An aspartate on a helix of the target, a thiol reductase thioredoxin from Cyanobacteriota, lies at the center of the site that this antibody Fv covers. The third heavy-chain loop, CDR-H3, gathers around it with backbone hydrogen bonds and a salt bridge.

Target sequence: MTSSTSTISTTAPYLDENDLDRLFASAPLLVVYCTAHWCGPCLTFEPYLDRLAREYAGRIRVVKLDTDLNPTAVTQLAIRSIPSVLVVREGKTVESIVGLVPYRRLCDLVNPFL

Starting Fv: VH: DVQLVESGGGLVQPGGSLRLSCTVSGISVSDYAITWVRQAPGKGLEYIGYILGNGATYYADSVKGRFTISKDTSKNTVYLQMNSLRAEDTAVYYCARLLVLRRALDLWGQGTLVTVSS VL: DIQMTQSPSTLSASVGDRVTITCQSSQNVYNGKALSWYQQKPGKAPKLLIYWANTLQSGVPSRFSGSGSGTEFTLTISSLQPDDFATYYCAGGFDINSWTFGQGTKLEIK

Backbone model:
């Protein structure tokens, strides 16, 4: 029996506009969690995105975007409210969801594109 | 420093083929999109196509079916294979980095001249 | 097909002048803002000046500015310098796969 310890990442990292330009061009499937530190519901939702990053390690890339620190990216991604989750493939958003959802709904968001 | 350097231009007969190279330093072609843009003598800029860091390619209708963009990540080089060349393909060919989120071409090579003539 | 039309095609001006170049698109650009401006001098590659309609690229002098949204965009040089005589291009992004340049505006010394 092989021990499959997934320790690649315990959390999805916060990235800026420059990092997002790179990932939009390079990631096969990218998940962007749009959040802000003042948003209480966003902070309680954040562990779901970290769980997604761990369970889908190697298949998707999960990142966080602080919308206060990245106002240009907010405009470029057309983010209207937080929390929200974008699924990006080949440089374009192919799915999105706004608000708090059960973890299963996050999985359903990405699974069709795997 | 990030640099893009085009090479492989020259004289070619109509109906011929030519492969251009865009050698990139300072960044990985696996991380960024590279775009080809051409400029006929005395004319404006014309988009040709691009390749994403993950390998997906896109082409302008004017060259679709005749031109192919590819890359060799071990050499950090993007290629433009041009087939069935015509006189109207005569141009300086530039490669440039496309910032996909910002939708801008922020870094350009110096260009390489392709002349299609008998 | 998508058309990007710059006006004027040629502009003569003197050092110190305020100049304005317009770019009109036959369709809305992506998110109304995916419009960039480039400067090209003879024998040289284009250089990015402005992206996302009005964001100044790093290292570009502040006398350059961009404005507009949707289908109509403007590049302004507030006080023309000798180094600014060049050809200017707009470029519109319409989706991730679609790019169009304007035909160019040549800015000449009067």
């Amino acid at each position: 029996m092989t021990s499959s310890t997934s320790t690649i990442s315990t959390t999805a990292p916060y990235l800026d506009e420059n990092d997002l330009d790179r990932l939009f061009a390079s990631a096969p499937l990218l998940v962007v969690y749009c959040t802000a530190h003042w948003c209480g519901p966003c902070l309680t939702f954040e562990p779901y995105l970290d769980r997604l990053a761990r369970e889908y390690a190697g298949r998707i890339r999960v990142v966080k975007l602080d919308t206060d620190l990245n106002p240009t990216a907010v405009t470029q991604l057309a983010i209207r409210s937080i929390p929200s989750v974008l699924v990006v493939r080949e440089g374009k958003t192919v799915e999105s969801i706004v608000g708090l959802v059960p973890y299963r709904r996050l999985c359903d968001l990405v699974n069709p594109f795997l | 420093d990030v640099q893009l350097v085009e090479s492989g231009g020259g004289l070619v007969q109509p109906g011929g083929s030519l492969r251009l190279s865009c050698t990139v330093s300072g960044i990985s072609v696996s991380d960024y999109a590279i775009t080809w843009v051409r400029q006929a003598p005395g004319k404006g800029l014309e988009y040709i196509g691009y390749i994403l860091g993950n390998g997906a390619t896109y082409y302008a209708d004017s060259v679709k079916g005749r031109f192919t963009i590819s890359k060799d990540t071990s050499k950090n080089t993007v290629y433009l294979q041009m087939n069935s060349l015509r006189a109207e393909d005569t141009a300086v060919y530039y490669c440039a980095r496309l910032l996909v989120l910002r939708r801008a071409l922020d870094l350009w090579g110096q260009g390489t001249l392709v002349t299609v003539s008998s | 097909d998508i058309q990007m039309t710059q006006s004027p095609s040629t502009l003569s001006a003197s050092v110190g002048d305020r100049v304005t170049i317009t770019c009109q698109s036959s369709q809305n650009v992506y998110n109304g803002k995916a419009l960039s401006w480039y400067q090209q001098k003879p024998g040289k590659a284009p250089k990015l000046l402005i992206y996302w309609a009005n964001t100044l690229q790093s290292g570009v002098p502040s006398r350059f500015s961009g404005s507009g949204s949707g289908t109509e965009f403007t590049l302004t040089i507030s006080s023309l310098q000798p180094d600014d005589f060049a050809t200017y291009y707009c470029a519109g992004g319409f989706d991730i796969n679609s790019w169009t340049f304007g035909q160019g505006t040549k800015l000449e010394i009067k």

The structures and binding effects described here are computed estimates, not measurements. Numbering is sequential along each chain. Antibody residues are marked VH or VL, and unmarked residues belong to the target.

The aspartate is Asp21, and VH Leu99 through VH Arg102 surround it. To one side, CDR-H2 lies over Ala25 and Glu90; to the other, the light chain meets Thr75 and Gln76. Each round is compared with the parent sequence, the best design up to that point.

Round 1 tries VH Leu52→Phe + VH Arg103→Ile, and predicted affinity falls sharply. In the parent sequence, VH Leu52 rests against Ala25 and Glu90, while VH Arg103 has no lasting contact with the target. The variant cannot be placed reliably on the site. A phenyl ring may crowd CDR-H2, or losing the arginine may unsettle CDR-H3, but the two effects cannot be separated.

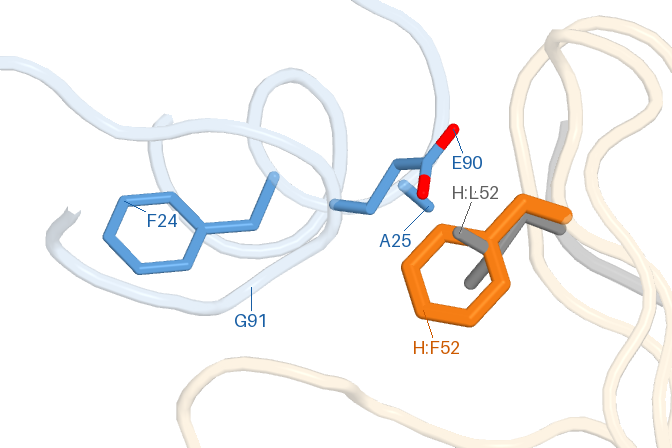
VH Leu52→Phe near Phe24, Ala25, Glu90 and Gly91, with the old side chain in gray, the new one in orange and target residues in blue. Each close-up shows one of several predicted models, with close polar atoms joined by dashes; the text goes by what most predictions agree on, which may be fewer bonds.

In round 2, VH Tyr58→Ser is predicted to be tolerated, with no clear gain. The tyrosine in CDR-H2 hydrogen-bonds to Glu90, and the much shorter serine loses that contact. The bond seems to be worth little, perhaps because water can take its place. The tyrosine stays.

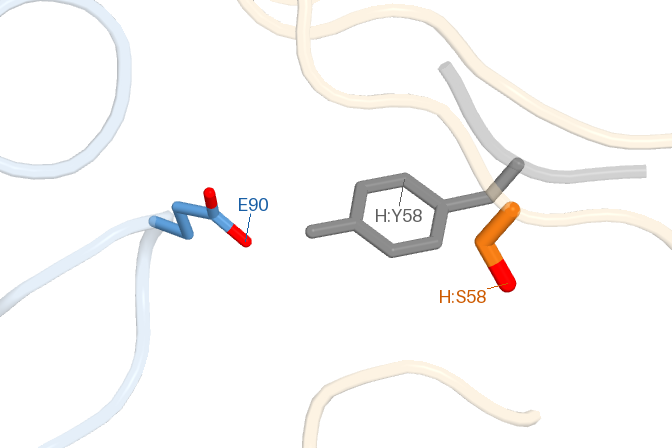
VH Tyr58→Ser with Glu90.

VH Asp31→Arg, in round 3, is predicted to weaken binding severely. The aspartate in CDR-H1 lies against Arg22, and with arginine in its place the complex has no dependable arrangement. The likely cause is a long, positive side chain set beside a positive target residue.

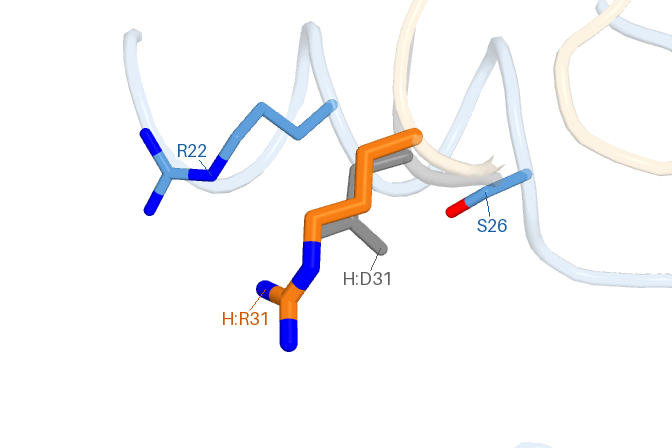
VH Asp31→Arg beside Arg22 and Ser26.

Round 4 brings VL Thr55→Lys, which is predicted to strengthen binding. The threonine in CDR-L2 makes no consistent contact, whereas lysine reaches Thr72, lies along it and forms a hydrogen bond. Nearby VL Trp52 also gains a hydrogen bond to Thr75. A long, flexible donor appears to extend the interface along this helix, and the variant becomes the parent sequence.

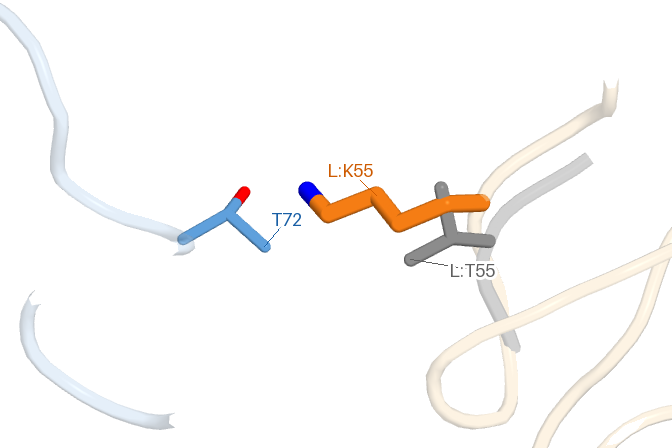
VL Thr55→Lys with Thr72.

With VH Arg102→Leu + VL Tyr51→Trp in round 5, the design ranks far lower. VH Arg102 lies against Glu17, hydrogen-bonds to Asn18 and forms a salt bridge with Asp21; VL Tyr51, a framework residue, only grazes Glu17. No trustworthy complex emerges for the variant. Leucine cannot pair with this acidic patch, which is a plausible explanation, although the bulkier tryptophan may contribute too.

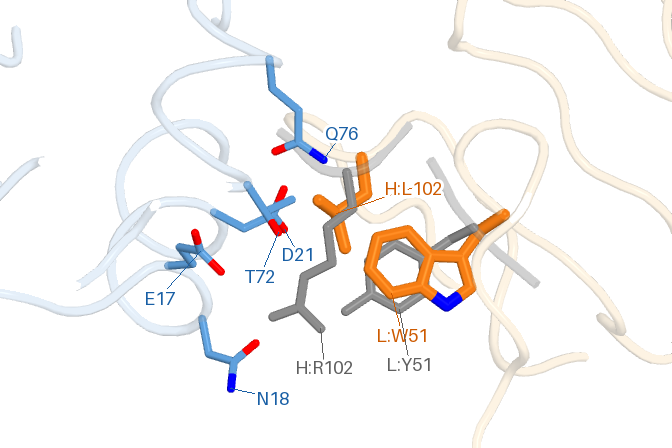
VH Arg102→Leu + VL Tyr51→Trp among Glu17, Asn18, Asp21, Thr72 and Gln76.

Round 6 tests VL Ile96→Pro, and predicted affinity is essentially unchanged. The isoleucine in CDR-L3 leans on Gly91 and Lys92, and proline gives up both contacts. They appear to add little, and the parent sequence is kept.

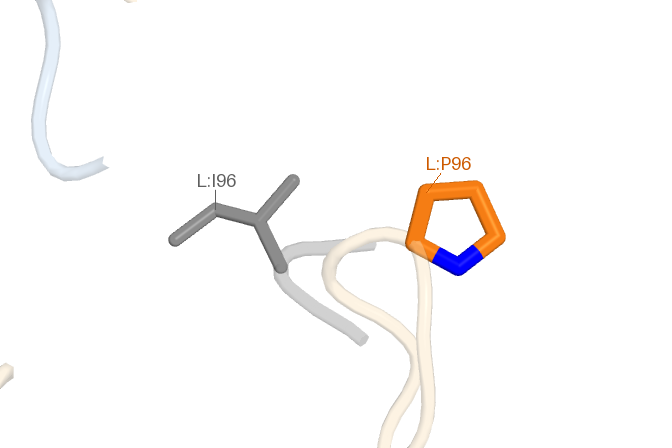
VL Ile96→Pro, with the old binder overlaid on the new pose and no target residue near enough to draw.

In round 7, VH Asn54→Ile is predicted to be advantageous. The asparagine in CDR-H2 touches Ser26 and hydrogen-bonds to the backbone of Ala27. Isoleucine gives up those contacts for one with Pro28, while the bond between its own backbone and that of Ala25 survives. The nonpolar proline ring probably suits a branched hydrocarbon better than an amide. This replacement is carried forward.

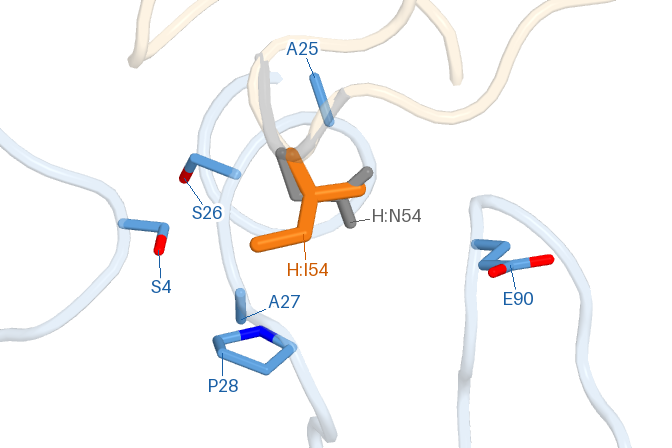
VH Asn54→Ile with Ala25, Ser26, Ala27, Pro28 and Glu90.

Round 8 introduces VL Tyr51→Lys, and predicted affinity drops steeply. The tyrosine brushes Glu17, but lysine forms no stable contact despite its complementary charge. VL Lys55 stops lying against Thr72, while VH Ile54 picks up Ser26 and VL Tyr30 bonds to the Gln76 backbone. These shifts hardly explain so large a loss; the ring may instead support the surrounding antibody loops.

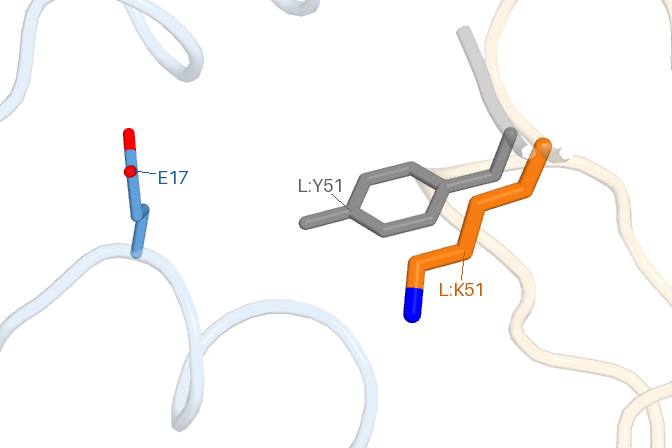
VL Tyr51→Lys with Glu17.

VL Ile96→Pro returns in round 9, now alongside VH Ile54, and ranks about level with the parent sequence. The contacts with Gly91 and Lys92 again disappear at no evident cost, and the isoleucine is retained.

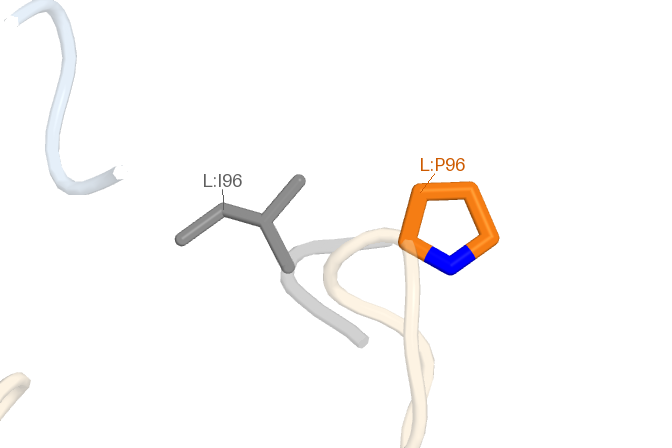
VL Ile96→Pro, with the old binder superimposed on the new pose and no target residue within drawing range.

In round 10, VH Tyr32→His leaves predicted binding much as it is. Histidine sits against Arg22 just as tyrosine does in CDR-H1, and VH Ile54 adds a contact with Ser26. A smaller flat ring seems sufficient beside the arginine, but offers no reason to change the parent sequence.

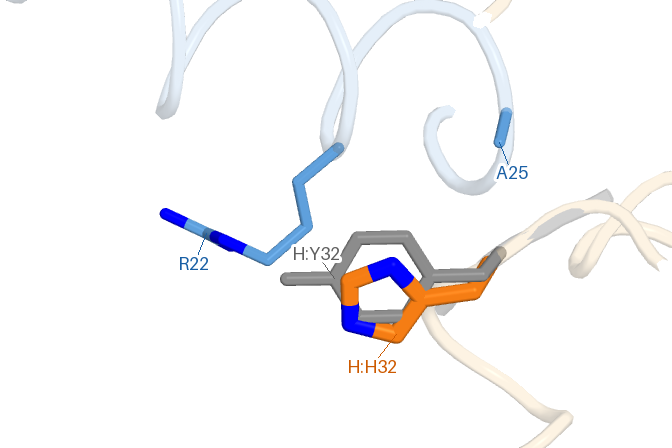
VH Tyr32→His beside Arg22 and Ala25.

Round 11 combines VH Leu52→Asn + VL Tyr30→Arg, and the pair is predicted to weaken binding. Asparagine only skims Ala25, where leucine meets both Ala25 and Glu90. In CDR-L1, arginine loses the tyrosine's faint contact with Gln76. Although VH Ile54 gains Ser26, it loses its backbone bond to Ala25, and both VH Ala56 and VH Tyr58 let go of Glu90. This loosening of CDR-H2 points toward the loss of leucine, though neither replacement is tested alone.

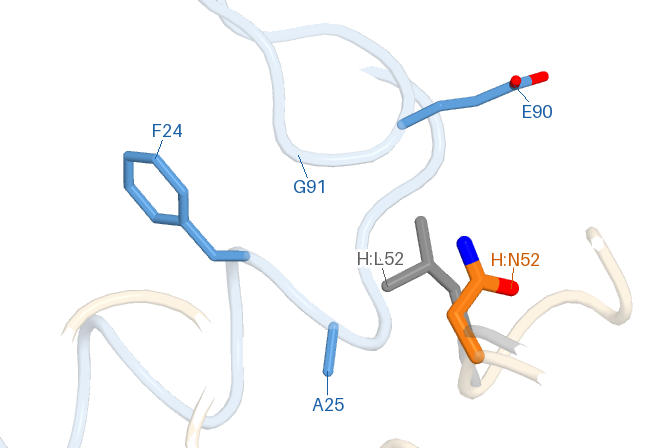
VH Leu52→Asn near Phe24, Ala25, Glu90 and Gly91.

For round 12 the replacement is VL Asn31→Phe, which is predicted to be highly damaging. The asparagine in CDR-L1 hydrogen-bonds to the backbone of Thr75 and Gln76, near the end of a helix. Phenylalanine rests on Ala78 instead. Backbone carbonyls at a helix end need donors, and a nonpolar contact apparently cannot make up for leaving them without a partner.

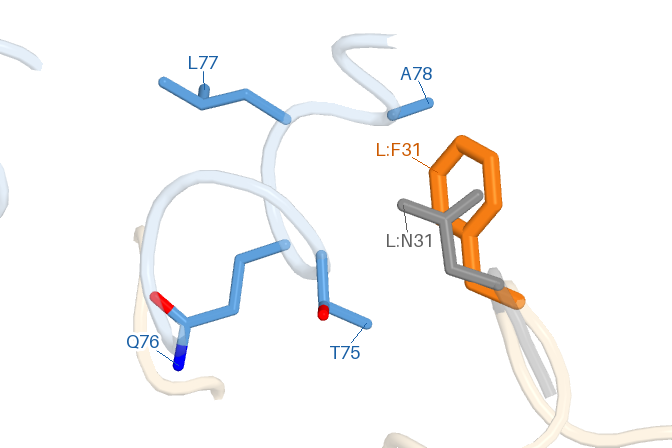
VL Asn31→Phe with Thr75, Gln76, Leu77 and Ala78.

VH Ala33→Phe + VL Ile96→Asp, in round 13, ranks much lower. Phenylalanine in CDR-H1 presses on Ala25, which alanine only grazes, and aspartate keeps just a trace of contact with Lys92. VH Leu52 loses Ala25, VH Tyr58 loses its bond to the Glu90 backbone, and VH Leu101 loses Gln76. New contacts from VH Ile54 to Ser26 and from VL Tyr30 to Gln76 do not compensate. Since VL position 96 accepts proline, crowding by the ring is the likelier cause, but the added charge is not ruled out.

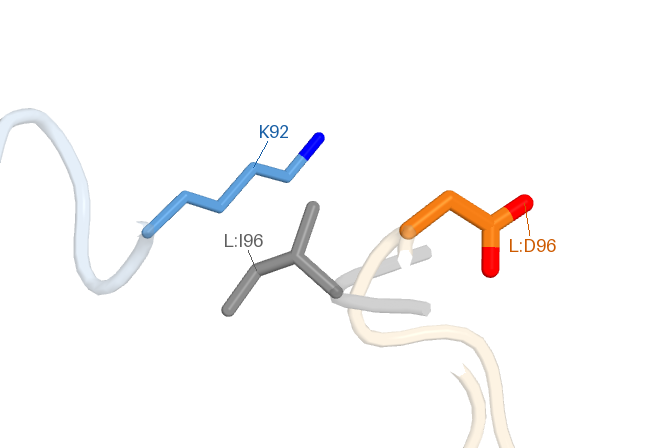
VL Ile96→Asp with Lys92, the old binder overlaid on the new pose.

Round 14 pairs VH Thr57→Ile + VL Trp99→Tyr, and predicted affinity rises. These positions, in CDR-H2 and CDR-L3, make no sustained contact with the target before or after. The only gain is VH Ile54 touching Ser26, which also occurs in variants that do not improve. The contacts therefore leave the result unexplained, and neither replacement can take the credit alone. Both enter the parent sequence.

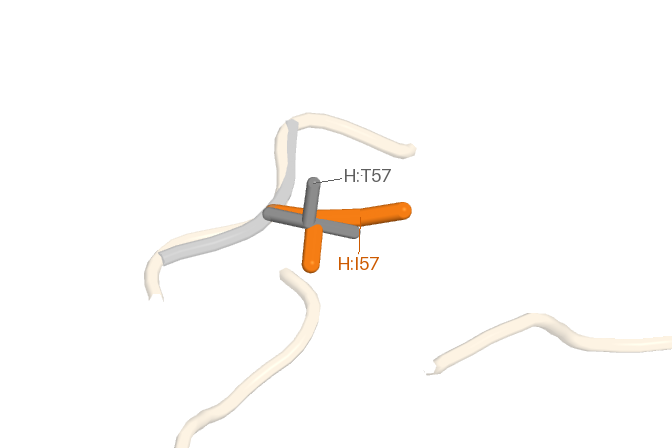
VH Thr57→Ile, with no target residue close enough to show.

In round 15, VL Tyr51→Lys is tried on this new parent sequence and is again predicted to weaken binding greatly. Lysine does not preserve even the tyrosine's light touch on Glu17. This time VH Arg102 loses its salt bridge to Glu17, and VL Trp52 loses contact with Thr72. Disruption in both chains fits the idea that the tyrosine helps position its neighbors.

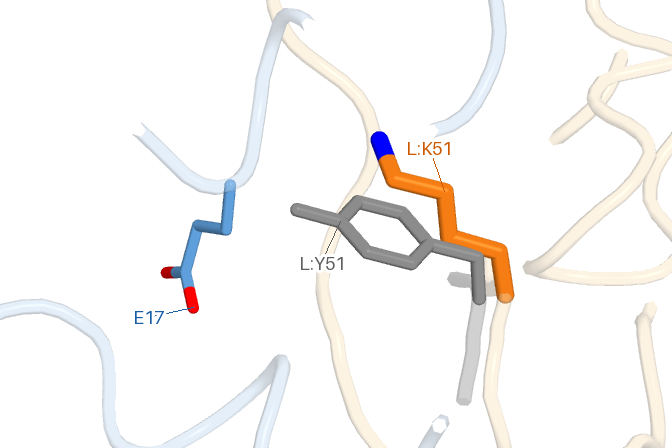
VL Tyr51→Lys and the target's Glu17.

Round 16 tries VH Tyr32→Trp, which is predicted to be neutral. The larger ring keeps the contact with Arg22 and extends to Asp21. As with histidine, the size of the ring seems to matter little here, and tyrosine remains.

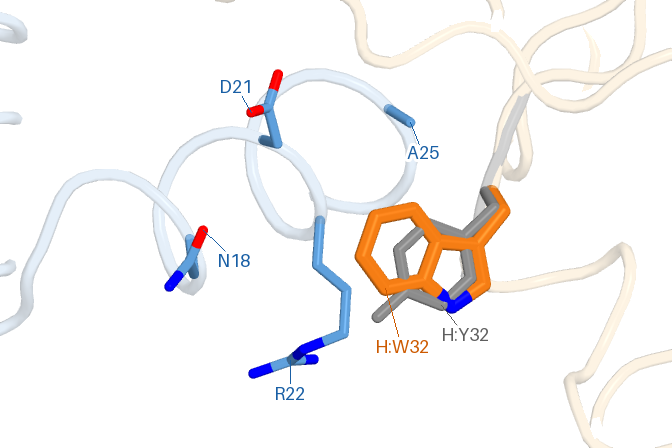
VH Tyr32→Trp with Asn18, Asp21, Arg22 and Ala25.

The best design is the one from round 14, carrying VH Asn54→Ile + VH Thr57→Ile + VL Thr55→Lys + VL Trp99→Tyr. It ranks far higher than the starting Fv, and its interface is predicted with confidence.

Final Fv: VH: DVQLVESGGGLVQPGGSLRLSCTVSGISVSDYAITWVRQAPGKGLEYIGYILGIGAIYYADSVKGRFTISKDTSKNTVYLQMNSLRAEDTAVYYCARLLVLRRALDLWGQGTLVTVSS VL: DIQMTQSPSTLSASVGDRVTITCQSSQNVYNGKALSWYQQKPGKAPKLLIYWANKLQSGVPSRFSGSGSGTEFTLTISSLQPDDFATYYCAGGFDINSYTFGQGTKLEIK

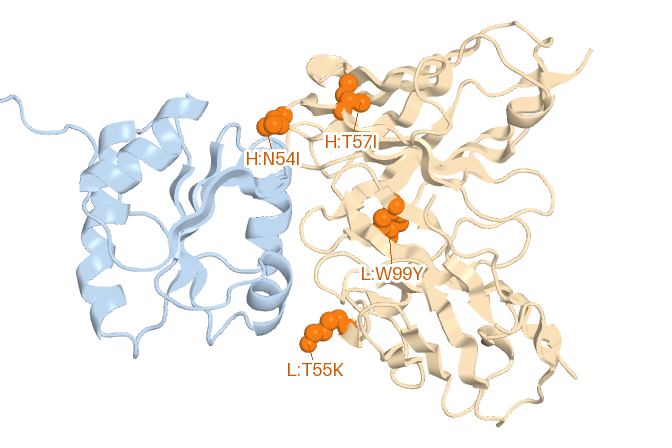
The whole final complex, with the target in pale blue, the binder in pale orange and the side chains that differ from the start as orange spheres.

The predictions favor a binder built around Asp21. CDR-H3 offers it backbone hydrogen bonds, VH Arg102 pairs with it and Glu17, and VH Leu101 fits against Leu20, Phe24, Gln76 and Leu77, although the case for these residues rests on the modelled contacts rather than on single replacements. Around Ala25 and Pro28, the preference appears to be for medium-sized aliphatic side chains, leucine at VH 52 and isoleucine at VH 54. The helix bearing Thr72 to Gln76 favors hydrogen-bond donors: a long lysine at VL 55 and a compact asparagine at VL 31, with VL Trp52 lying along the helix. Beside Arg22, aspartate is preferred to arginine at VH 31, while any of the aromatic rings tried serves at VH 32. VH Ile57 and VL Tyr99 are favored as a pair, and the side-chain contacts of VH Tyr58 and VL Ile96 look dispensable.

The predictions argue against a positive charge at VH 31, phenylalanine in place of the donor at VL 31, and lysine in place of the framework tyrosine at VL 51. Less certainly, because the evidence comes from paired replacements, they also discourage bulky rings next to Ala25, a polar side chain at VH 52, and removal of the arginine that faces Glu17 and Asp21.